Q: The target is ferredoxin: MSSRQRLELLLRSTFRSAGSQWAKARQAYGSSKNAASFDLPTDDEGNAHIVCRRHVERRAVPLDEAGRPPCFDPDHQDCRGCVEDIQDGLIETW

The starting binder is: SSPKDQLLSQADKIVSVYKKGKRLSDHFPDDAERLVKLFKDEGVELEYIEIAEILKEIGIEARAANAGKVPMSKKLLNQFIEIAETIKEILNQ

Backbone model:
């Protein structure tokens, strides 16, 4: 087990509470890194400000490594379109 | 001093203080937060910023325990030492 893997296990066992400031900061930083790989800026919480194609709404959402927000539905063509636009740098932002 | 050395210094304080049976300074989370802000402003490696955030969280919990707001169990104290020692291993690689 690597030192980094061991650190992950220690942190999970020590800081179990949902919504802890540590967990939020780590998620925000990870989301900002993912968004940066698609040339998308993020706010201080790591959220990309995009316009959802499916609901035609402004959303402030984190992104995973593939550019998928939490609202992503793989069975909906507009959600697949949002991810393609994110990956291509064409997604509408606000 | 380098971002690595600054983080090693903070991790060393946790290990040293708790192994001596002392309490961590109430200013420790403020010192860690200062490093978070400095590293973000300088564009320091992501891993170093993540480590600074971890040290800040330990400091926040320790300060709450010093104020009597939460208990500092022997288990939690040992977990903080183990986290700090593992951080030192990562930084020395």
């Amino acid at each position: 087990m690597s030192s980094r893997q061991r650190l992950e296990l220690l942190l999970r066992s020590t800081f179990r509470s949902a919504g802890s400031q540590w967990a939020k900061a780590r998620q925000a930083y990870g989301s900002s890194k993912n968004a940066a790989s698609f040339d998308l800026p993020t706010d201080d919480e790591g959220n990309a400000h995009i316009v959802c194609r499916r609901h035609v709404e402004r959303r402030a959402v984190p992104l995973d490594e593939a550019g998928r927000p939490p609202c992503f539905d793989p069975d909906h063509q507009d959600c697949r379109g949002c991810v393609e636009d994110i990956q291509d740098g064409l997604i509408e932002t606000w | 001093s380098s971002p690595k050395d600054q983080l090693l210094s903070q991790a060393d304080k946790i290990v040293s203080v708790y192994k001596k049976g002392k309490r961590l300074s109430d200013h420790f989370p403020d010192d860690a937060e200062r490093l978070v802000k400095l590293f973000k402003d300088e564009g320091v490696e992501l891993e170093y910023i993540e480590i600074a955030e971890i040290l800040k969280e330990i400091g926040i919990e320790a300060r709450a325990a010093n104020a009597g707001k939460v208990p500092m169990s022997k288990k939690l104290l040992n977990q903080f030492i183990e986290i700090a020692e593992t951080i030192k291993e990562i930084l020395n690689q």

A: All structures and binding outcomes here are computed predictions, not experimental measurements.

Q: What happens with the binder swaps Glu47Arg, Lys56Met, Ile87Leu and Glu89Ala?

A: Glu47 forms a salt bridge with target Arg4, while Glu89 pairs with target Arg6 and hydrogen-bonds to target Ser3. Ile87 rests on target Leu7, and Lys56 has no steady contact. The variant is a poorer predicted binder, so the start remains the working design. Leu87 keeps its contact, but the pose shifts and both salt bridges vanish. Losing these acids probably hurts, although binder Glu50 takes over at target Arg4.

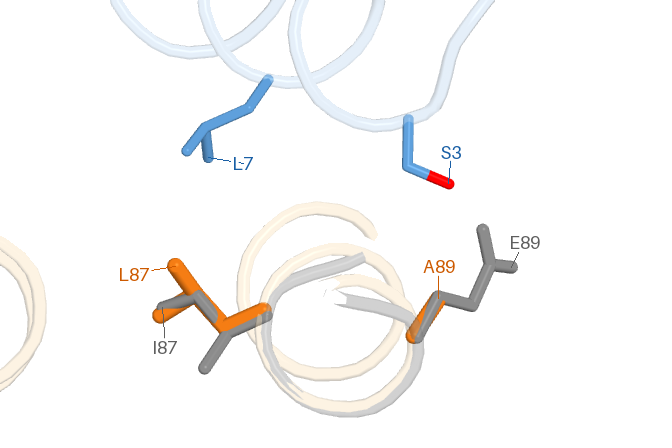
Glu89Ala and Ile87Leu near target Ser3 and Leu7, with the old binder overlaid on the new pose, old side chains gray, new ones orange and target residues blue. These views use one predicted model apiece and draw its polar contacts as dashes; only those that persist from model to model count as bonds in the text.

Q: What about Leu46Lys, Leu76Thr and Thr86Ala?

A: Leu46 lies against target Tyr29 and Lys33, Leu76 grazes target Thr14, and Thr86 meets target Ser3 and Leu7. These swaps are predicted to impair binding and are dropped. Lys46 and Thr76 make no steady contact, and Ala86 keeps only target Leu7, suggesting that too much packing is lost.

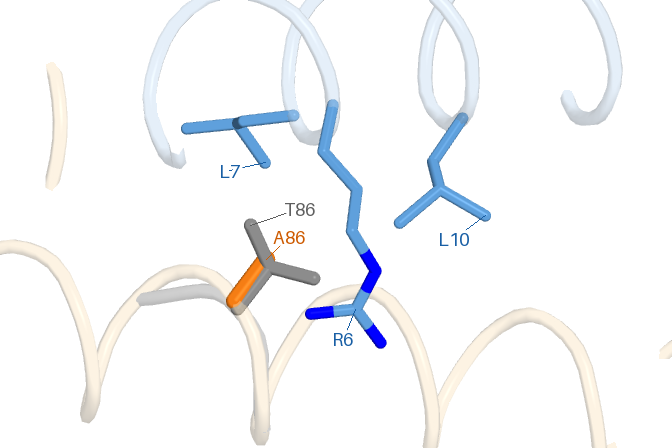
Thr86Ala near target Arg6, Leu7 and Leu10, with the old binder overlaid on the new pose.

Q: And Leu76Tyr, Glu82Met, Ile83Val and Glu89Asn?

A: Ile83 sits against target Leu10, Leu11 and Thr14. Leu76 brushes target Thr14, Glu82 touches target Leu10, and Glu89 holds target Ser3 and Arg6. This is a far poorer predicted binder and is discarded. No reliable pose emerges, so the cost of shortening Ile83 or neutralizing Glu89 is conjecture.

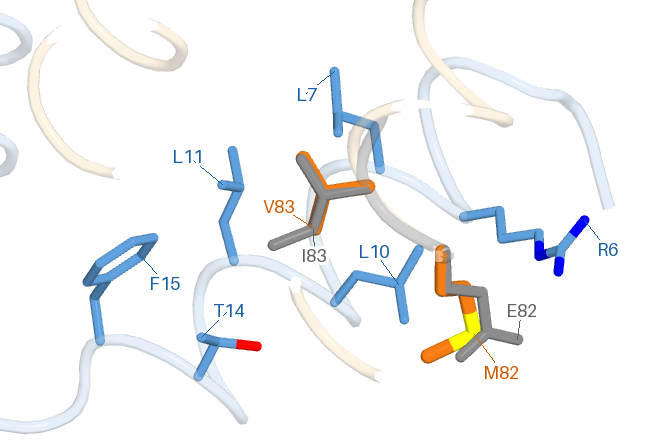
Ile83Val and Glu82Met near target Leu10, Leu11 and Thr14, with the variant overlaid on the earlier pose.

Q: How do Glu47Gln, Ile58Met, Glu89Lys and Gln93Leu fare?

A: The two glutamates pair with target Arg4 and Arg6, Gln93 hydrogen-bonds to target Ser3 and Arg4, and Ile58 skims target Phe15. The set is predicted to impair binding severely, and the start stays. The binder cannot be placed confidently, but removing two acids and adding a lysine plausibly suits this positive patch badly.

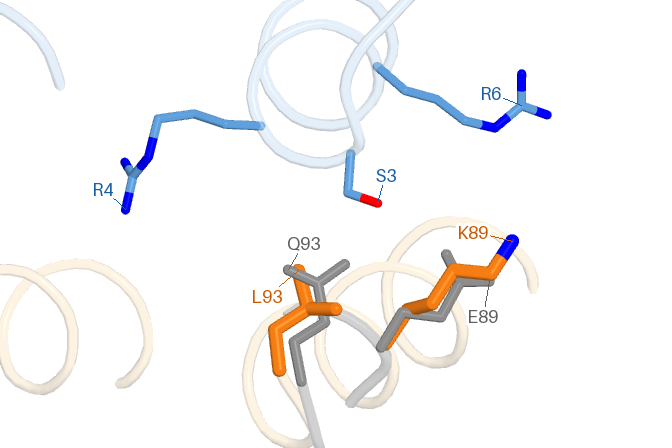
Glu89Lys and Gln93Leu beside target Ser3, Arg4 and Arg6.

Q: What do Glu57Asp, Glu61Phe and Thr86Val do?

A: Glu57 touches target Phe15 and Trp22, hydrogen-bonding to the latter's backbone. Glu61 has no steady partner, and Thr86 meets target Ser3 and Leu7. The variant is a better predicted binder and becomes the working design.

Asp57 forms a salt bridge with target Arg26, Phe61 covers target Ala18, Gln21 and Trp22, and Val86 adds target Leu10. The pose shifts, bringing binder Pro29, Asp30 and Glu33 to target Tyr29 in place of binder Leu46. New aromatic packing and charge pairing may both help, though no swap is isolated.

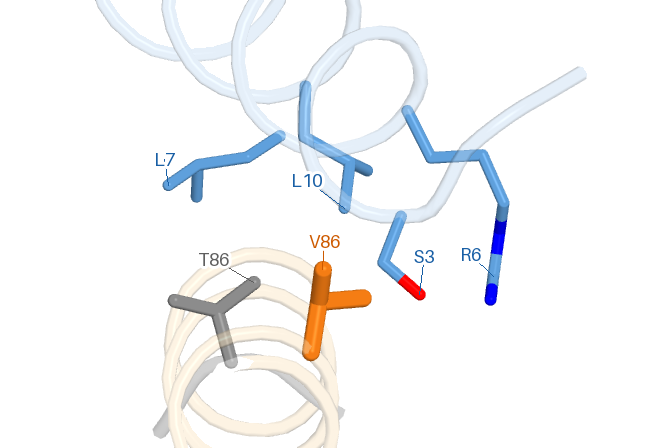
Thr86Val among target Ser3, Arg6, Leu7 and Leu10.

Q: What about Asp57Phe, Glu82Tyr and Ile90Val?

A: Asp57 pairs with target Arg26, Glu82 touches target Leu10, and Ile90 spans target Ser3, Arg4 and Leu7. The swaps are predicted to impair binding and are not kept. Phe57 trades the salt bridge for target Phe15 and Trp22, Tyr82 stays on target Leu10, and Val90 reaches only target Ser3. Binder Ile60 also leaves target Arg26. Valine's shorter reach is one plausible cost.

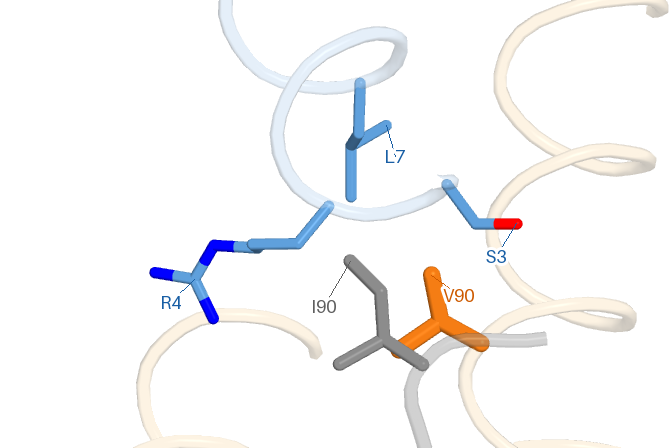
Ile90Val beside target Ser3, Arg4 and Leu7.

Q: And Glu33Asp, Lys56Gln, Ile60His and Ala67Asp?

A: Glu33 bonds with target Tyr29 and Lys33, and Ile60 lies across target Ala25, Arg26 and Tyr29. Lys56 grazes that tyrosine, while Ala67 has no steady contact. A much poorer predicted binder results, and it is set aside. Its pose is uncertain, but polar histidine may fit badly where isoleucine supplies nonpolar packing.

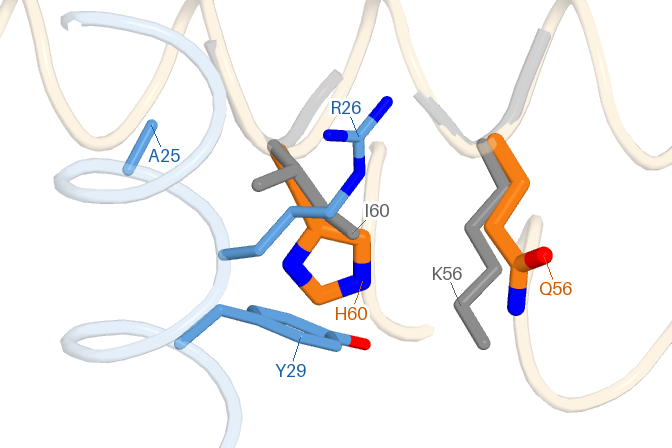
Ile60His and Lys56Gln near target Ala25, Arg26 and Tyr29, with the variant overlaid on the earlier pose.

Q: What comes of Leu38Ser, Lys56Leu, Asp57Asn and Val86Thr?

A: Leu38 has no steady partner, Lys56 brushes target Tyr29, Asp57 pairs with target Arg26, and Val86 meets target Ser3, Leu7 and Leu10. Predicted binding is about unchanged, and the working design stands. Asn57 loses the salt bridge and Thr86 loses target Leu10, which suggests neither contact is essential.

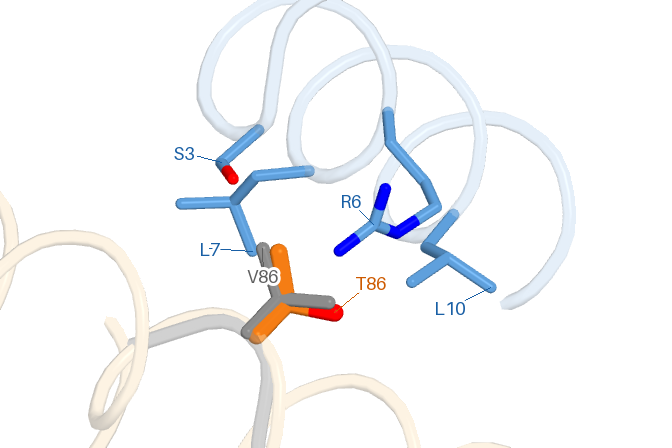
Val86Thr among target Ser3, Arg6, Leu7 and Leu10.

Q: How about Asp57Met, Arg63Gln and Gln79Leu?

A: Asp57 pairs with target Arg26, and Arg63 skims target Tyr29 and Ser32. Gln79 hydrogen-bonds to target Ser13 and Ser17 and touches target Thr14. The variant is a comparable predicted binder and is not adopted. Met57 settles on target Phe15 and Trp22, and Leu79 on target Ser13, so packing may offset the lost polar bonds.

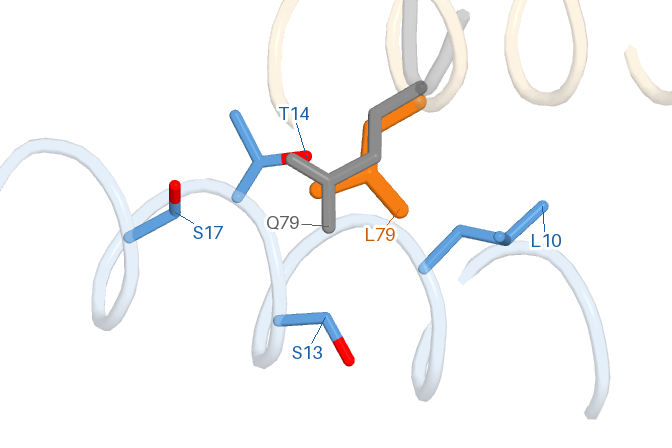
Gln79Leu near target Leu10, Ser13, Thr14 and Ser17.

Q: What happens with Lys75Leu, Glu82Lys, Val86Lys and Gln93Gly?

A: Lys75 grazes target Ser17, Glu82 touches target Leu10, Val86 covers target Ser3, Leu7 and Leu10, and Gln93 hydrogen-bonds to target Arg4. The combination is predicted to impair binding and is dropped. Lys86 lands near target Arg6, which loses its salt bridge to binder Glu89, and Gly93 makes no steady contact. Repulsion between like charges probably contributes.

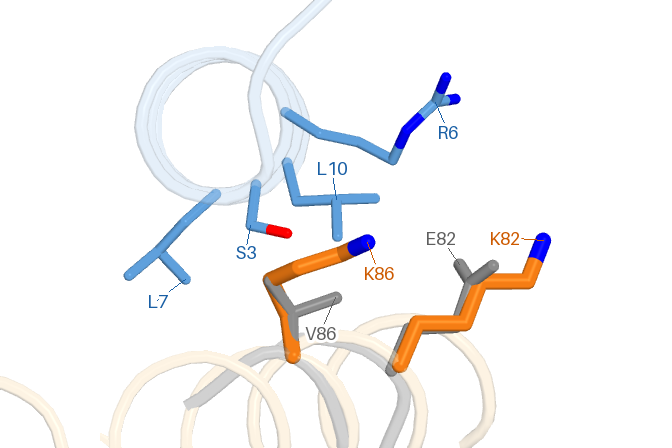
Val86Lys and Glu82Lys beside target Ser3, Arg6, Leu7 and Leu10.

Q: And Asp30Glu, Glu33Arg and Glu47Gln?

A: Asp30 and Glu33 hydrogen-bond to target Tyr29, Glu33 also pairs with target Lys33, and Glu47 with target Arg4. This poorer predicted binder leaves the working design in place. Glu30 keeps its hydrogen bond, but Arg33 and Gln47 lose the salt bridges. Weaker charge matching is the likely cause, even with binder Glu50 reaching target Arg4.

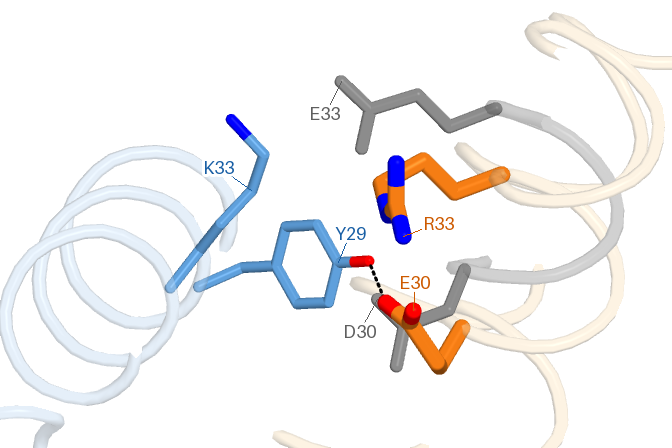
Glu33Arg and Asp30Glu beside target Tyr29 and Lys33.

Q: What do Lys22Glu, Glu33Asp, Val70Glu and Gln79Leu give?

A: Lys22 has no steady contact, Glu33 engages target Tyr29 and Lys33, Val70 touches target Gln21, and Gln79 meets target Ser13, Thr14 and Ser17. Together the swaps are predicted to improve binding, and all enter the working design.

Asp33 keeps the salt bridge, Leu79 rests on target Thr14, and neither new loop glutamate makes steady contact. Binder Lys56 now packs against target Tyr29, and binder Asp57 gains packing and a backbone hydrogen bond with target Trp22. Added negative charge may suit this basic surface, but no single swap can be credited.

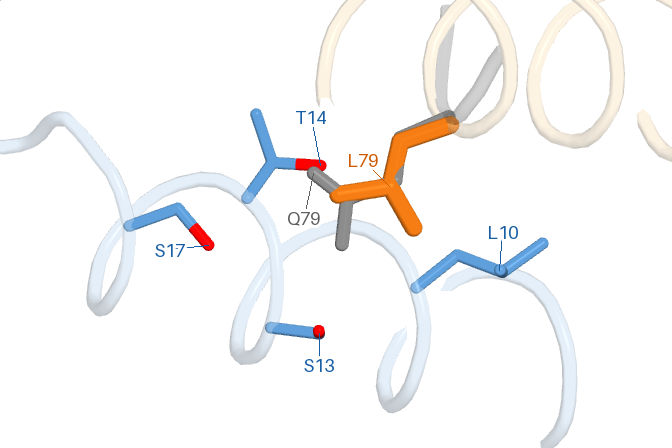
Gln79Leu alongside target Leu10, Ser13, Thr14 and Ser17.

Q: What about Asp57Trp, Ile60Trp, Leu79Thr and Ile87Trp?

A: Asp57 engages target Trp22 and Arg26, and Ile60 covers target Ala25, Arg26 and Tyr29. Leu79 touches target Thr14, and Ile87 target Leu7. The set is predicted to impair binding greatly and is discarded. Three tryptophans may overcrowd the interface, though there is no dependable pose to show it.

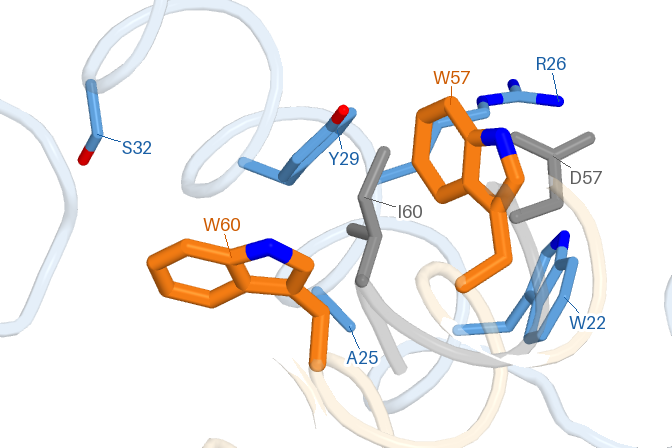
Asp57Trp and Ile60Trp near target Trp22, Ala25, Arg26 and Tyr29.

Q: And Gln6Leu, Val15Ile and Glu50Lys?

A: Gln6 and Val15, in the binder's first helix, have no steady target contact, and Glu50 only brushes target Arg4. Predicted binding hardly moves, so the working design stays. None of the new residues engages the target, which probably explains the tolerance.

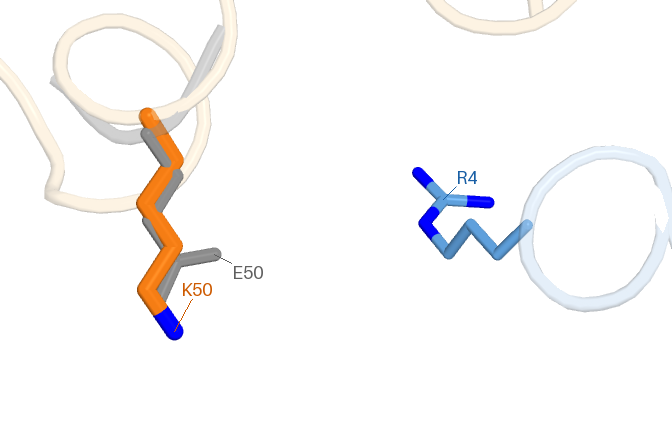
Glu50Lys near target Arg4.

Q: How do Asp30Ile, Phe61Leu, Glu82Pro and Gln93Tyr fare?

A: Asp30 bonds with target Tyr29 and Lys33, and Phe61 covers target Ala18, Gln21 and Trp22. Glu82 touches target Leu10, and Gln93 hydrogen-bonds to target Ser3. The variant is a far poorer predicted binder and is not kept. Ile30 and Tyr93 lose the polar bonds, while Leu61 meets target Trp22 and Ala25. Pro82 keeps its contact but may add to these losses by straining the fourth helix, since proline cannot donate a backbone hydrogen bond.

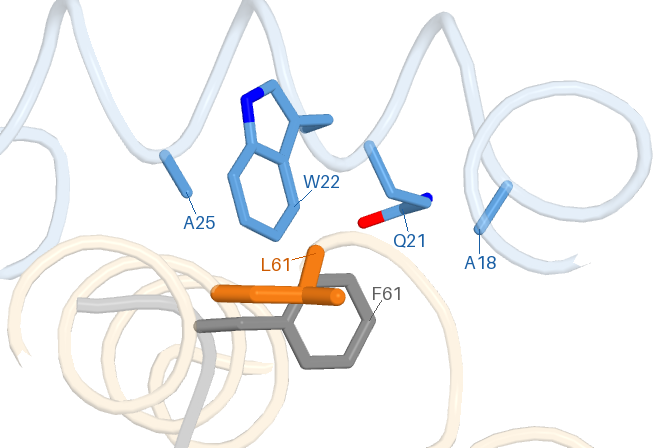
Phe61Leu among target Ala18, Gln21, Trp22 and Ala25.

Q: What comes of Pro29Trp, Asp30Trp and Ile83Leu?

A: Pro29 and Asp30 both hydrogen-bond with target Tyr29, Asp30 pairs with target Lys33, and Ile83 lies against target Leu7 and Leu10. These swaps are predicted to impair binding sharply and are dropped. Without a trustworthy pose the cause is uncertain, but two bulky rings could disrupt the fit around target Tyr29.

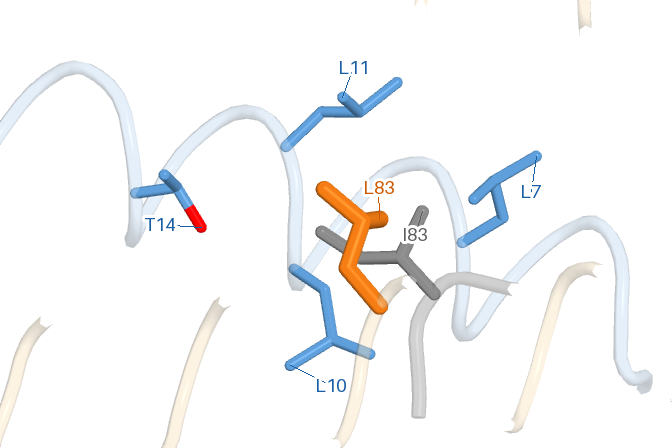
Ile83Leu near target Leu7, Leu10, Leu11 and Thr14.

Q: What about Tyr18Leu, Glu50Lys, Leu76Ile and Ile87Ala?

A: Tyr18 has no steady partner, Glu50 grazes target Arg4, Leu76 skims target Thr14 and Ala18, and Ile87 touches target Leu7. This is a better predicted binder and becomes the working design. Ile76 packs against target Ala18, while the other new residues make no steady contact. Binder Asp33, Asp57 and Val86 gain packing against target Tyr29, Arg26 and Leu10, respectively. The helices may seat more closely, though the contacts do not reveal which swap is responsible.

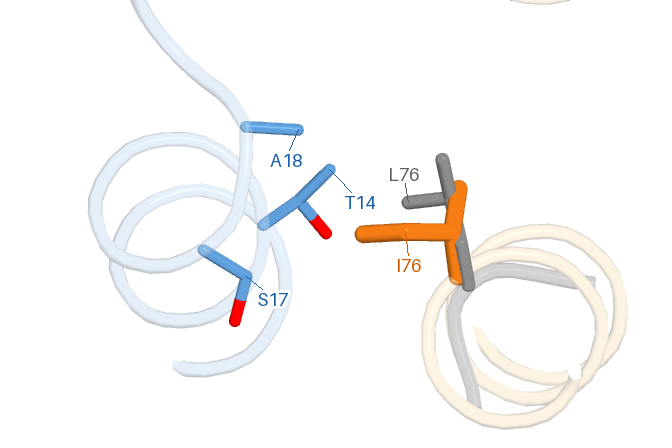
Leu76Ile beside target Thr14, Ser17 and Ala18.

Q: Which design is best overall?

A: The working design, now carrying Tyr18Leu, Lys22Glu, Glu33Asp, Glu50Lys, Glu57Asp, Glu61Phe, Val70Glu, Leu76Ile, Gln79Leu, Thr86Val and Ile87Ala. It is a far better predicted binder than the start, with a confidently modelled interface.

Its sequence is: SSPKDQLLSQADKIVSVLKKGERLSDHFPDDADRLVKLFKDEGVELEYIKIAEILKDIGIFARAANAGKEPMSKKILNLFIEIAEVAKEILNQ

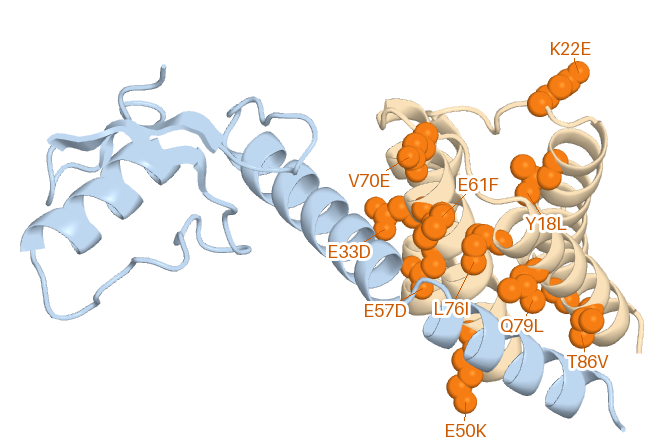
The whole final complex, with the target pale blue, the binder pale orange and side chains that differ from the start as orange spheres.

Q: What does this target want from a binder?

A: The predictions favor a nonpolar center bordered by acids. Binder Ile83, Val86 and Ile90 cover the patch around target Leu7 and Leu10, and binder Ile76, Leu79 and Phe80 the stretch around target Thr14 and Ala18. An aromatic ring at binder position 61 suits target Trp22, and isoleucine at binder position 60 suits target Ala25 and Tyr29.

At the edges, they favor binder Glu47 and Glu89 opposite target Arg4 and Arg6, binder Gln93 hydrogen-bonding nearby, and binder Asp30 and Asp33 facing target Tyr29 and Lys33. Binder position 57 appears more forgiving, accepting asparagine or methionine as well as aspartate, and position 87 can be small.

The predictions argue against removing the edge acids, placing lysine beside target Arg6, shortening binder Ile83 or Ile90, crowding the interface with tryptophans, or putting proline in the fourth helix. Because every variant combines swaps, each preference remains an inference.